Designing a nanobody against a DUF1573 domain-containing protein

The target is a DUF1573 domain-containing protein, or possibly one domain of it: MKYFLAFIAVATFIGCDYADKTPPGTPLIPKEAFDSTKFTTIEWIDSTKDYGKITEGQKLDVSFRFKNTGDKPLIIRTVRPGCGCTAAEPPKEPVAPGGEGLIKASFNSQGREGHNSKDIYIEANTKGTQNHKVHFDVEVEKGK

The starting binder is a nanobody (VHH) of 112 residues: EVQLVESGGGLVQAGGSLRLSCVASGIGASLYVMAWYRQPPGNERDWVATIYGSVLFYADSVKGRFTVSRDNAKNTLYLQMNSLEPEDTATYYCWDPLKRIWGQGTLVTVSS

Predicted starting complex, target first:
């Protein structure tokens, strides 16, 4: 029962999922300003939305609500849209304990006829994971 | 497009004070998330301070000596620098992280 080293060709099932690039983002606050003693907890009220159908050329306003469920201010460090067709902004201020915040974005549908599936990547001072993703879908119809 | 212009740099004695200004202009200019960086001669650009809404962040090397603030009516970001040391000698830049725009910088020289 020795010499099945050919079955240890481990390359067949591993690696493809590890090759995905996370889009780079511009931090709003450098990592040097963060420490874990200032971490809080977050609850996403909505993190996936379907906006149905719009006409090409329209600008779609998209939003995602969250709560700060911890005892420290919730700070959005990074907001990175997955494509240039989407512009996104953090809240104007950190979100106080018990408060609600909003990730706002705007989607430009010009030249985007068809199904659009878009991600927005968020980093925040949150326990468990600092990395979050919100998602929206929209069907862009040709204008007449 | 947004432009950032720093001013207020100059030569100052150790222990002295300066106030730097960064004026933001153009369509879409905003100061709610802004930062100060500095580049000492022959060195990389270092983070100094960030203002995010009403919350302020400082590098350990300037904490207690520097204060960042803004005046939204004037679209101006400030850096008040007190108790200056020769190690604070650098070109100071303001930075808009959302638009990824640097100012042109203002030189601060602190003499012994």

The site is mostly loop. One target stretch, G25 to P30, leads into helical E32 and A33, and the surface also takes in K38, P73, I75 and the run from P91 to P94. Prolines and hydrophobic side chains thus lie among charged ones. Residues are numbered sequentially along each chain, not by an antibody scheme.

All structures and gains or losses in binding here are computed, and none has been checked by experiment. Each variant is made from the parent, meaning the best design so far.

What does Y52T do? In the starting binder, Y52 of CDR2 lies against target I29, I75, E93 and P94 and forms a hydrogen bond with the backbone of target P91.

Prediction: The variant binds worse than the parent and cannot be placed reliably on the target. Threonine keeps a hydroxyl, but is probably too short to cover the surface that the ring spans.

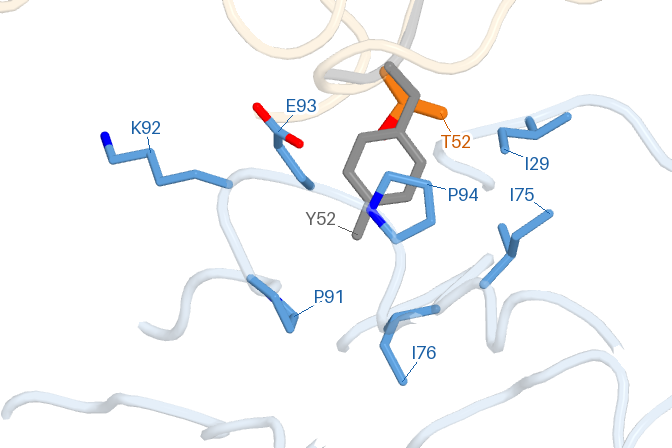
Y52T is overlaid with the old side chain in gray, the new one in orange and target residues, including I29, I75 and P91, in blue. Throughout, dashed lines are the polar contacts of just the one model drawn; the text counts only contacts that most of the models share.

How does Y52R fare together with F57H? Binder Y52 reaches target I75 and the P91 to P94 loop, while F57, also in CDR2, rests on target I29, A33 and I75.

Prediction: The pair comes out behind. No dependable pose emerges, so contacts cannot explain the result. Both replacements bring more polar groups to a largely hydrophobic patch, and either could be responsible.

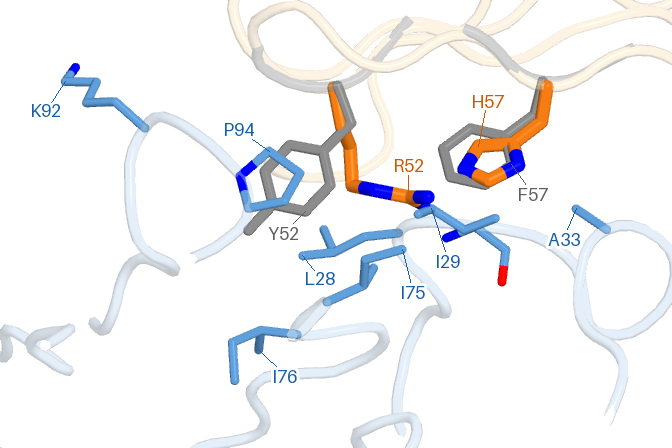
Y52R and F57H are overlaid near target I29, A33, I75 and P94.

What if Y52R comes with L98V instead? Alongside the tyrosine facing target I75 and P94, this changes a CDR3 leucine that touches target L28 and P90.

Prediction: Computed affinity decreases, and the binder's placement is again uncertain. Arginine is a shared suspect in this variant and the previous one, though the shorter valine may also cost something.

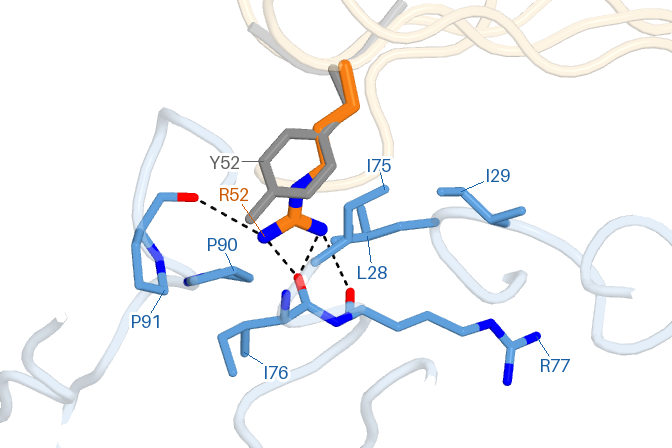
Y52R is shown with target L28, I29, I75 and P91.

Do V55W and L98Y, two larger aromatic side chains, suit the site? Binder V55 in CDR2 touches target P94, and binder L98 meets target L28 and P90.

Prediction: This variant is expected to bind worse, and it has no trustworthy pose. The added bulk may crowd the interface, but the two replacements cannot be judged separately.

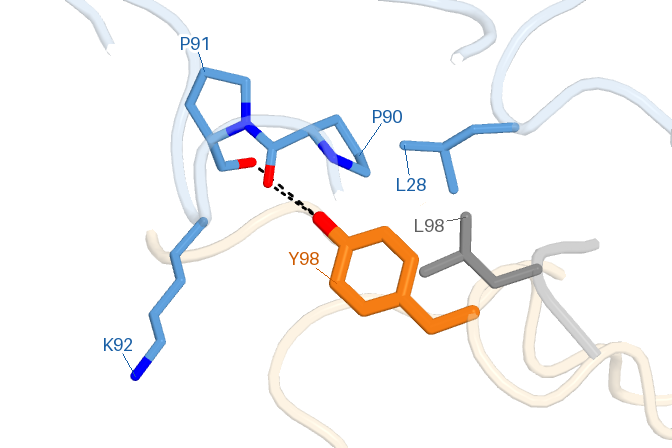
L98Y is shown beside target L28, P90, P91 and K92.

What about Y52W alone? It keeps an aromatic side chain where the binder's tyrosine meets target I29, I75, E93 and P94 and bonds to the P91 backbone.

Prediction: Tryptophan comes out behind tyrosine, with no clear binding geometry. Aromatic character is apparently not enough, and the size or shape of the ring may matter too.

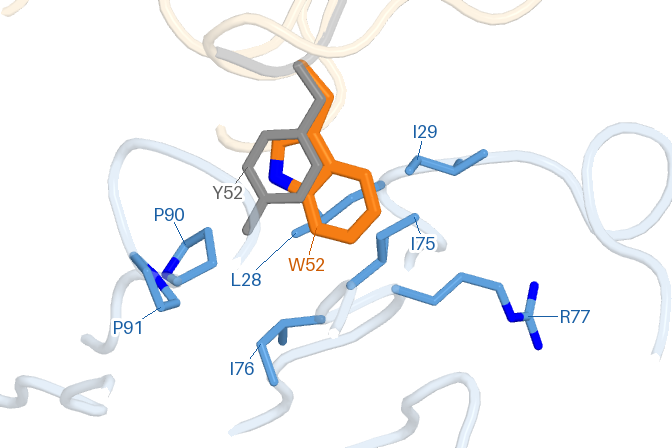
Y52W is overlaid near target L28, I29, I75 and P91.

What happens when Y32G removes a side chain from CDR1? Binder Y32 forms a hydrogen bond with target E89 and leans on target K92.

Prediction: Modelled affinity increases, and this variant becomes the parent. G32 only grazes target K92, and the bond to E89 is gone, so the lost contacts do not explain the gain. Removing the ring may let neighboring residues settle more closely, since binder Y52 now also reaches target L28 and K92.

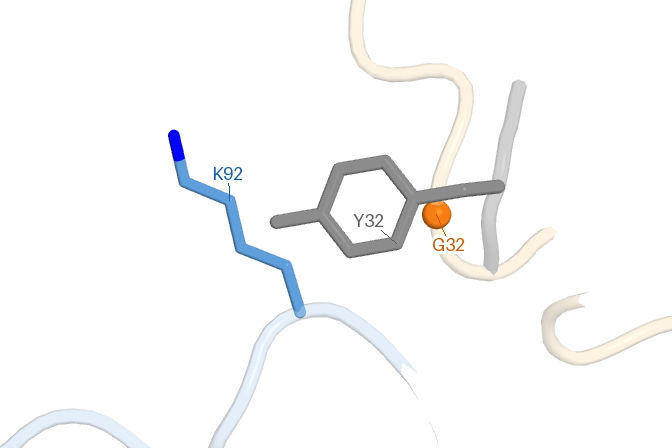
Y32G is overlaid beside target K92.

How does Y52W behave with G32 in place? In this parent, binder Y52 contacts target L28, I29, I75, K92, E93 and P94 and keeps its hydrogen bond to the P91 backbone.

Prediction: The variant binds far worse, and its position on the target is unresolved. Whatever room glycine creates does not seem to accommodate the double ring.

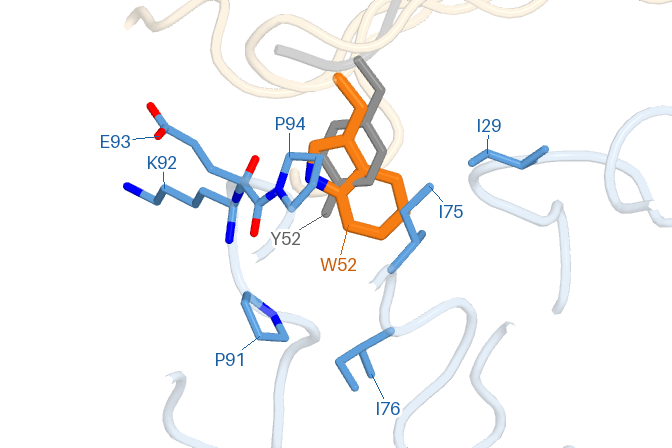
Y52W is shown among target I29, I75 and P91 to P94.

What follows from combining A35H with Y52F? Binder A35 in CDR1 has no consistent contact with the target. Y52, which bonds to the backbone of target P91, keeps its ring and loses its hydroxyl.

Prediction: The pair comes out ahead, and both replacements are carried forward. H35 forms a hydrogen bond with the backbone of target L28 and presses against I29. F52 still meets target L28, I75, K92, E93 and P94, but gives up I29 and the P91 bond, while binder L98 loses target P90. The histidine's contacts may outweigh these losses, although neither replacement is tested alone.

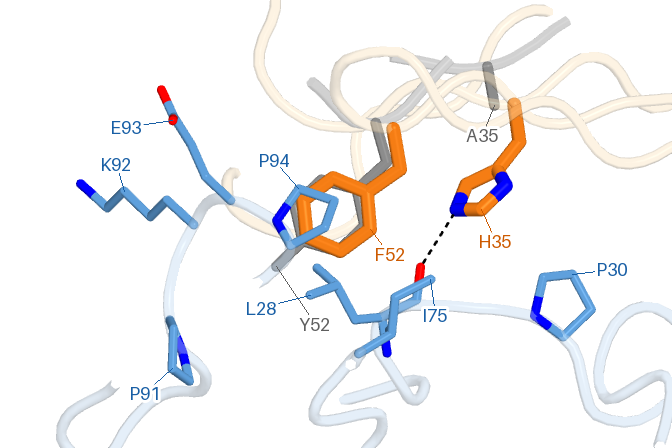
A35H and Y52F are shown with target L28, P30, I75 and P91 to P94.

How do T50V and F52W work together in CDR2? Binder T50 only brushes target I29 and P30, while F52 sits among target L28, I75 and K92 to P94.

Prediction: Computed affinity decreases sharply. V50 contacts target I29, and W52 keeps the phenylalanine's partners while adding I29 and a hydrogen bond to the K92 backbone. Binder V55 gains target I75, but the whole pose moves. Given the earlier tryptophan variants, the large ring plausibly forces a poorer fit despite the extra contacts, though V50 may contribute.

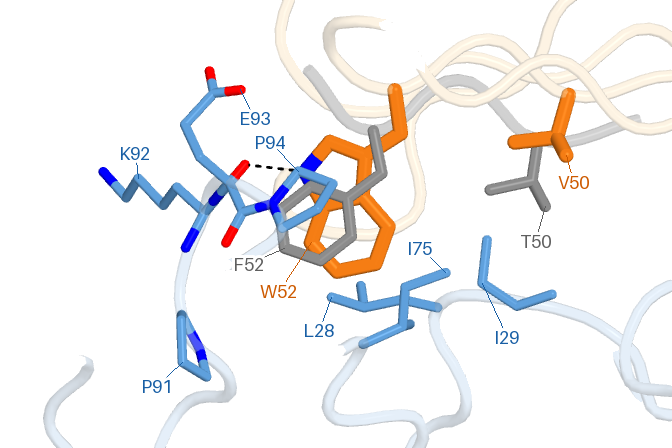
T50V and F52W are shown with target L28, I29, I75 and K92.

Does V33P matter? This CDR1 valine rests against target L28, and proline restricts the backbone.

Prediction: Binding is expected to stay about the same, so the parent keeps valine. P33 also rests on target L28, suggesting that either small nonpolar side chain can supply this contact.

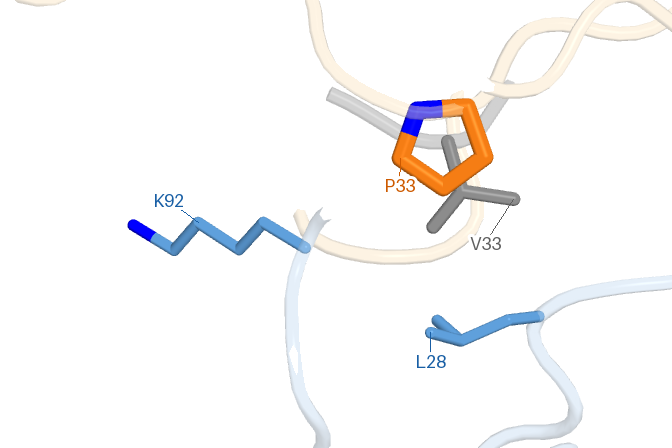
V33P is shown beside target L28 and K92.

What is the effect of L31M? Binder L31 lies in CDR1 and makes no lasting contact with the target.

Prediction: The variant comes out roughly level with the parent and is not kept. M31 makes no lasting contact either, which probably explains why this conservative exchange matters little.

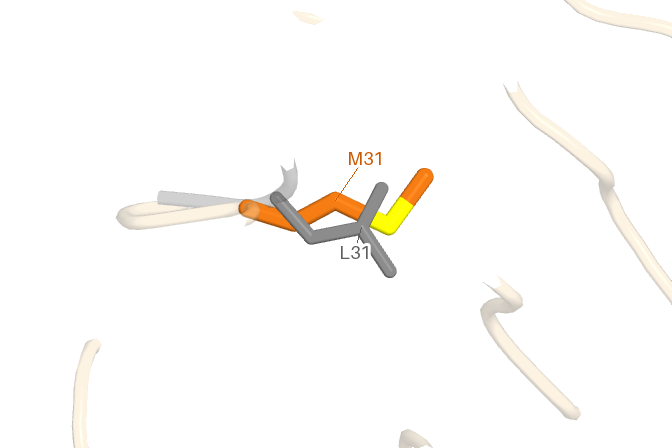
L31M is overlaid, with no target residue near enough to draw.

How does F52R compare with the parent? It puts a flexible, positive side chain where the binder's ring touches target L28, I75, K92, P94 and the acidic E93.

Prediction: Arginine binds far worse and yields no reliable pose. A nearby glutamate does not guarantee a salt bridge. The charge probably sits poorly among the nonpolar groups, and target K92 may repel it.

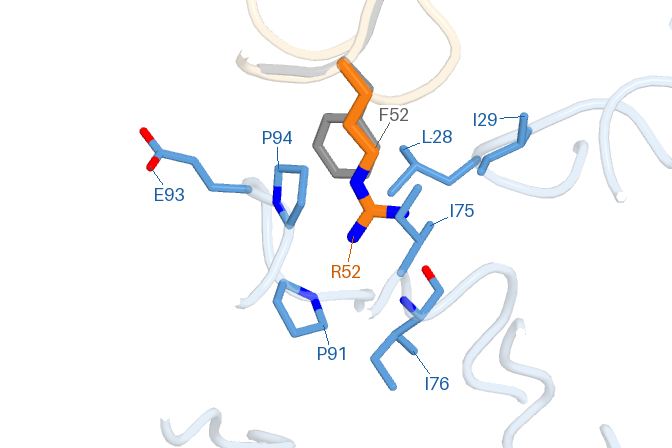
F52R is overlaid among target L28, I75, E93 and P94.

What do G53I and L56D bring to CDR2? Binder G53 makes only glancing contact with target P94, and L56 has no stable partner on the target.

Prediction: Modelled affinity decreases. I53 lies against target E93 and P94, and D56 just reaches target K38, but binder P97 loses its contact with target L28. Replacing glycine may strain the loop, or the new charge may be poorly placed; the variant does not distinguish these.

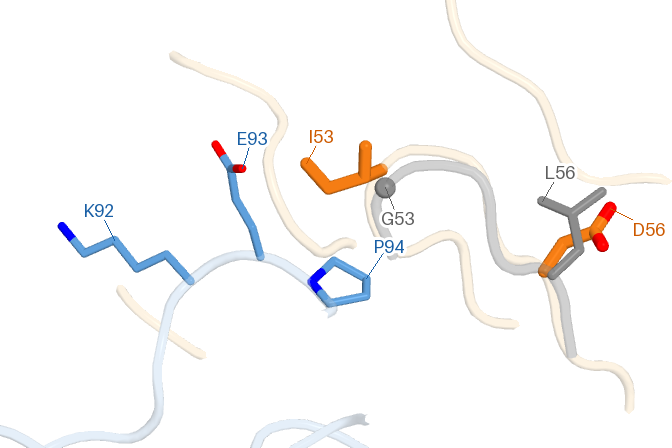
G53I and L56D are shown with target K92, E93 and P94.

What does adding a hydroxyl through F57Y do? In the current parent, binder F57 touches target I29, A33, K38 and I75.

Prediction: The variant is expected to bind better and becomes the parent. Y57 retains target A33, K38 and I75 but loses I29, and no new hydrogen bond appears, so the contacts leave the gain unexplained. A polar tip may suit the boundary between the hydrophobic patch and target K38.

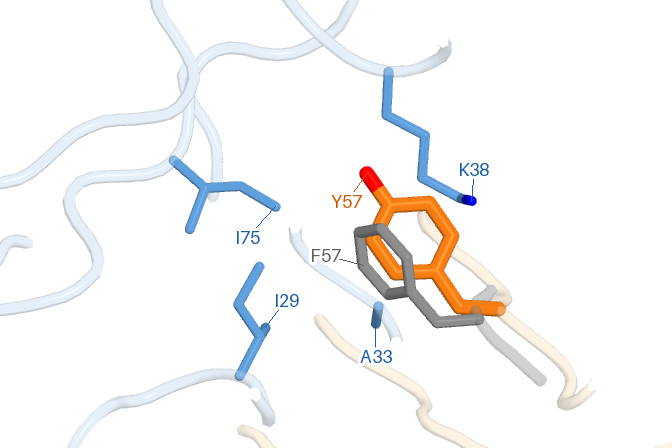
F57Y is shown with target I29, A33, K38 and I75.

How does V55Y fare alongside W95N? Binder V55 now lies against target P73 and P94, while W95 in CDR3 lightly touches target T26.

Prediction: This pair comes out far behind. Y55 keeps both prolines, and N95 has no persistent target contact. Binder T50 gains target I29 and binder Y57 gains target F34, but binder K63 comes close to the likewise positive target K38. That repulsion may add to the cost of the replacements themselves.

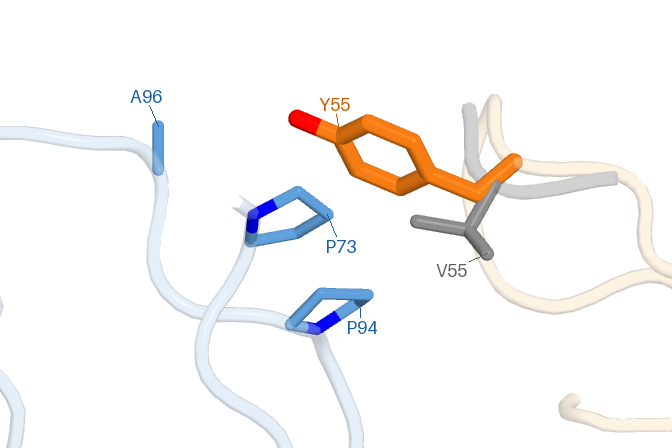
V55Y is shown with target P73, P94 and A96.

What does V55Y do alone, with binder W95 left in place? The valine's partners are again target P73 and P94.

Prediction: Computed affinity decreases, though less than with the pair. Y55 touches the same prolines, and binder T50 and Y57 both gain target I29. The ring seems to fit less well than valine, and the milder loss suggests that W95N carries its own cost in the double variant.

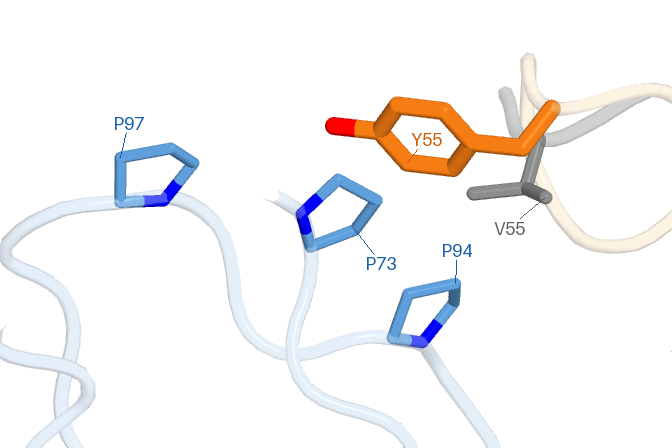
V55Y is shown with target P73, P94 and P97.

What about going smaller with V55A? This trims the branches of the binder valine that meets target P73 and P94.

Prediction: Alanine binds worse than valine. A55 keeps target P73 but loses P94, and binder R100 no longer lies against target T26. With both larger and smaller residues behind, valine appears to be about the size this spot accommodates.

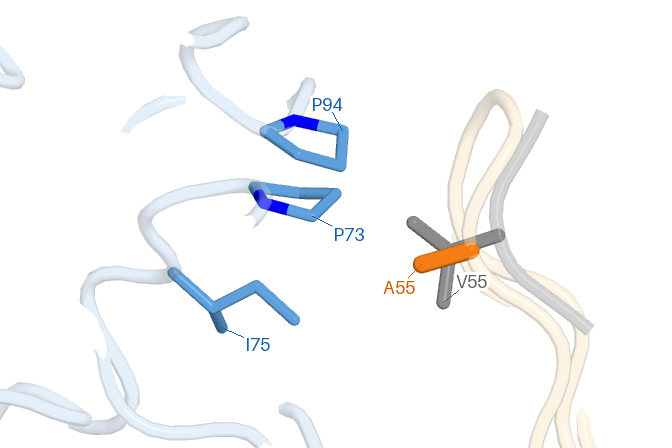
V55A is shown beside target P73, I75 and P94.

What happens when Y57F is paired with P97A? Binder Y57 contacts target A33, K38 and I75, and binder P97 in CDR3 rests on target L28.

Prediction: The variant comes out behind, and the parent stands. F57 keeps those partners and regains target I29, while A97 still touches target L28, so the contacts show no obvious loss. The result agrees with the earlier preference for tyrosine at 57, though losing proline's rigidity may also count.

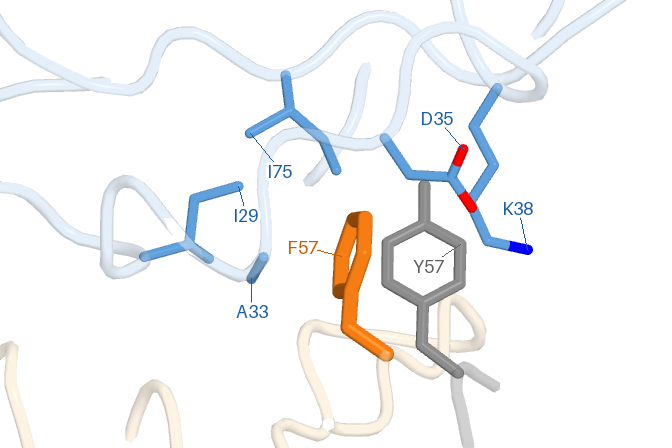
Y57F is shown with target I29, A33, D35, K38 and I75.

The best design overall carries Y32G, A35H, Y52F and F57Y. It is predicted to bind far better than the starting nanobody, and its interface is modelled with confidence.

Its sequence is: EVQLVESGGGLVQAGGSLRLSCVASGIGASLGVMHWYRQPPGNERDWVATIFGSVLYYADSVKGRFTVSRDNAKNTLYLQMNSLEPEDTATYYCWDPLKRIWGQGTLVTVSS

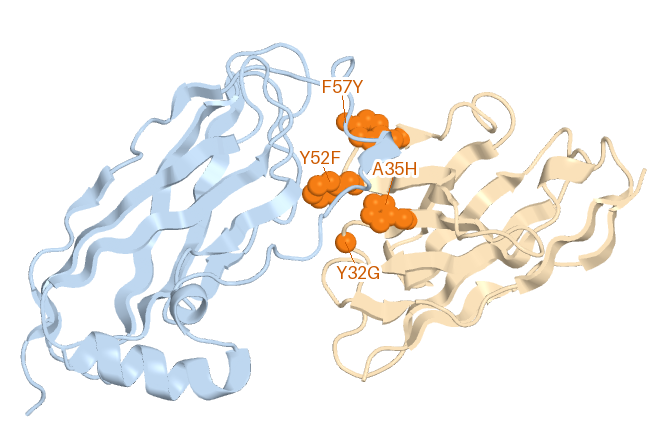
The whole final complex has the target in pale blue and the binder in pale orange, with side chains that differ from the start as orange spheres.

Against this target, the predictions favor a closely fitted, largely nonpolar CDR2. Binder position 52 does best with a single six-membered ring, here phenylalanine, against target L28, I75 and K92 to P94. Position 55 favors valine against target P73 and P94, and position 57 favors tyrosine beside target A33, K38 and I75.

Target L28 is the other focus. Binder V33, P97 and L98 surround it, and H35, favored together with F52, forms a hydrogen bond to its backbone. Glycine is preferred to tyrosine at binder position 32, while methionine at 31 and proline at 33 make little difference. Framework W47 covers target P30, E32 and A33, and CDR3 R100 bonds to target T26, though neither is varied.

The predictions argue against threonine, arginine or tryptophan at binder position 52, against alanine or a bulky ring at 55, and probably against asparagine in place of W95. They favor side chains that fit the existing pose, since several variants add contacts and still lose predicted affinity.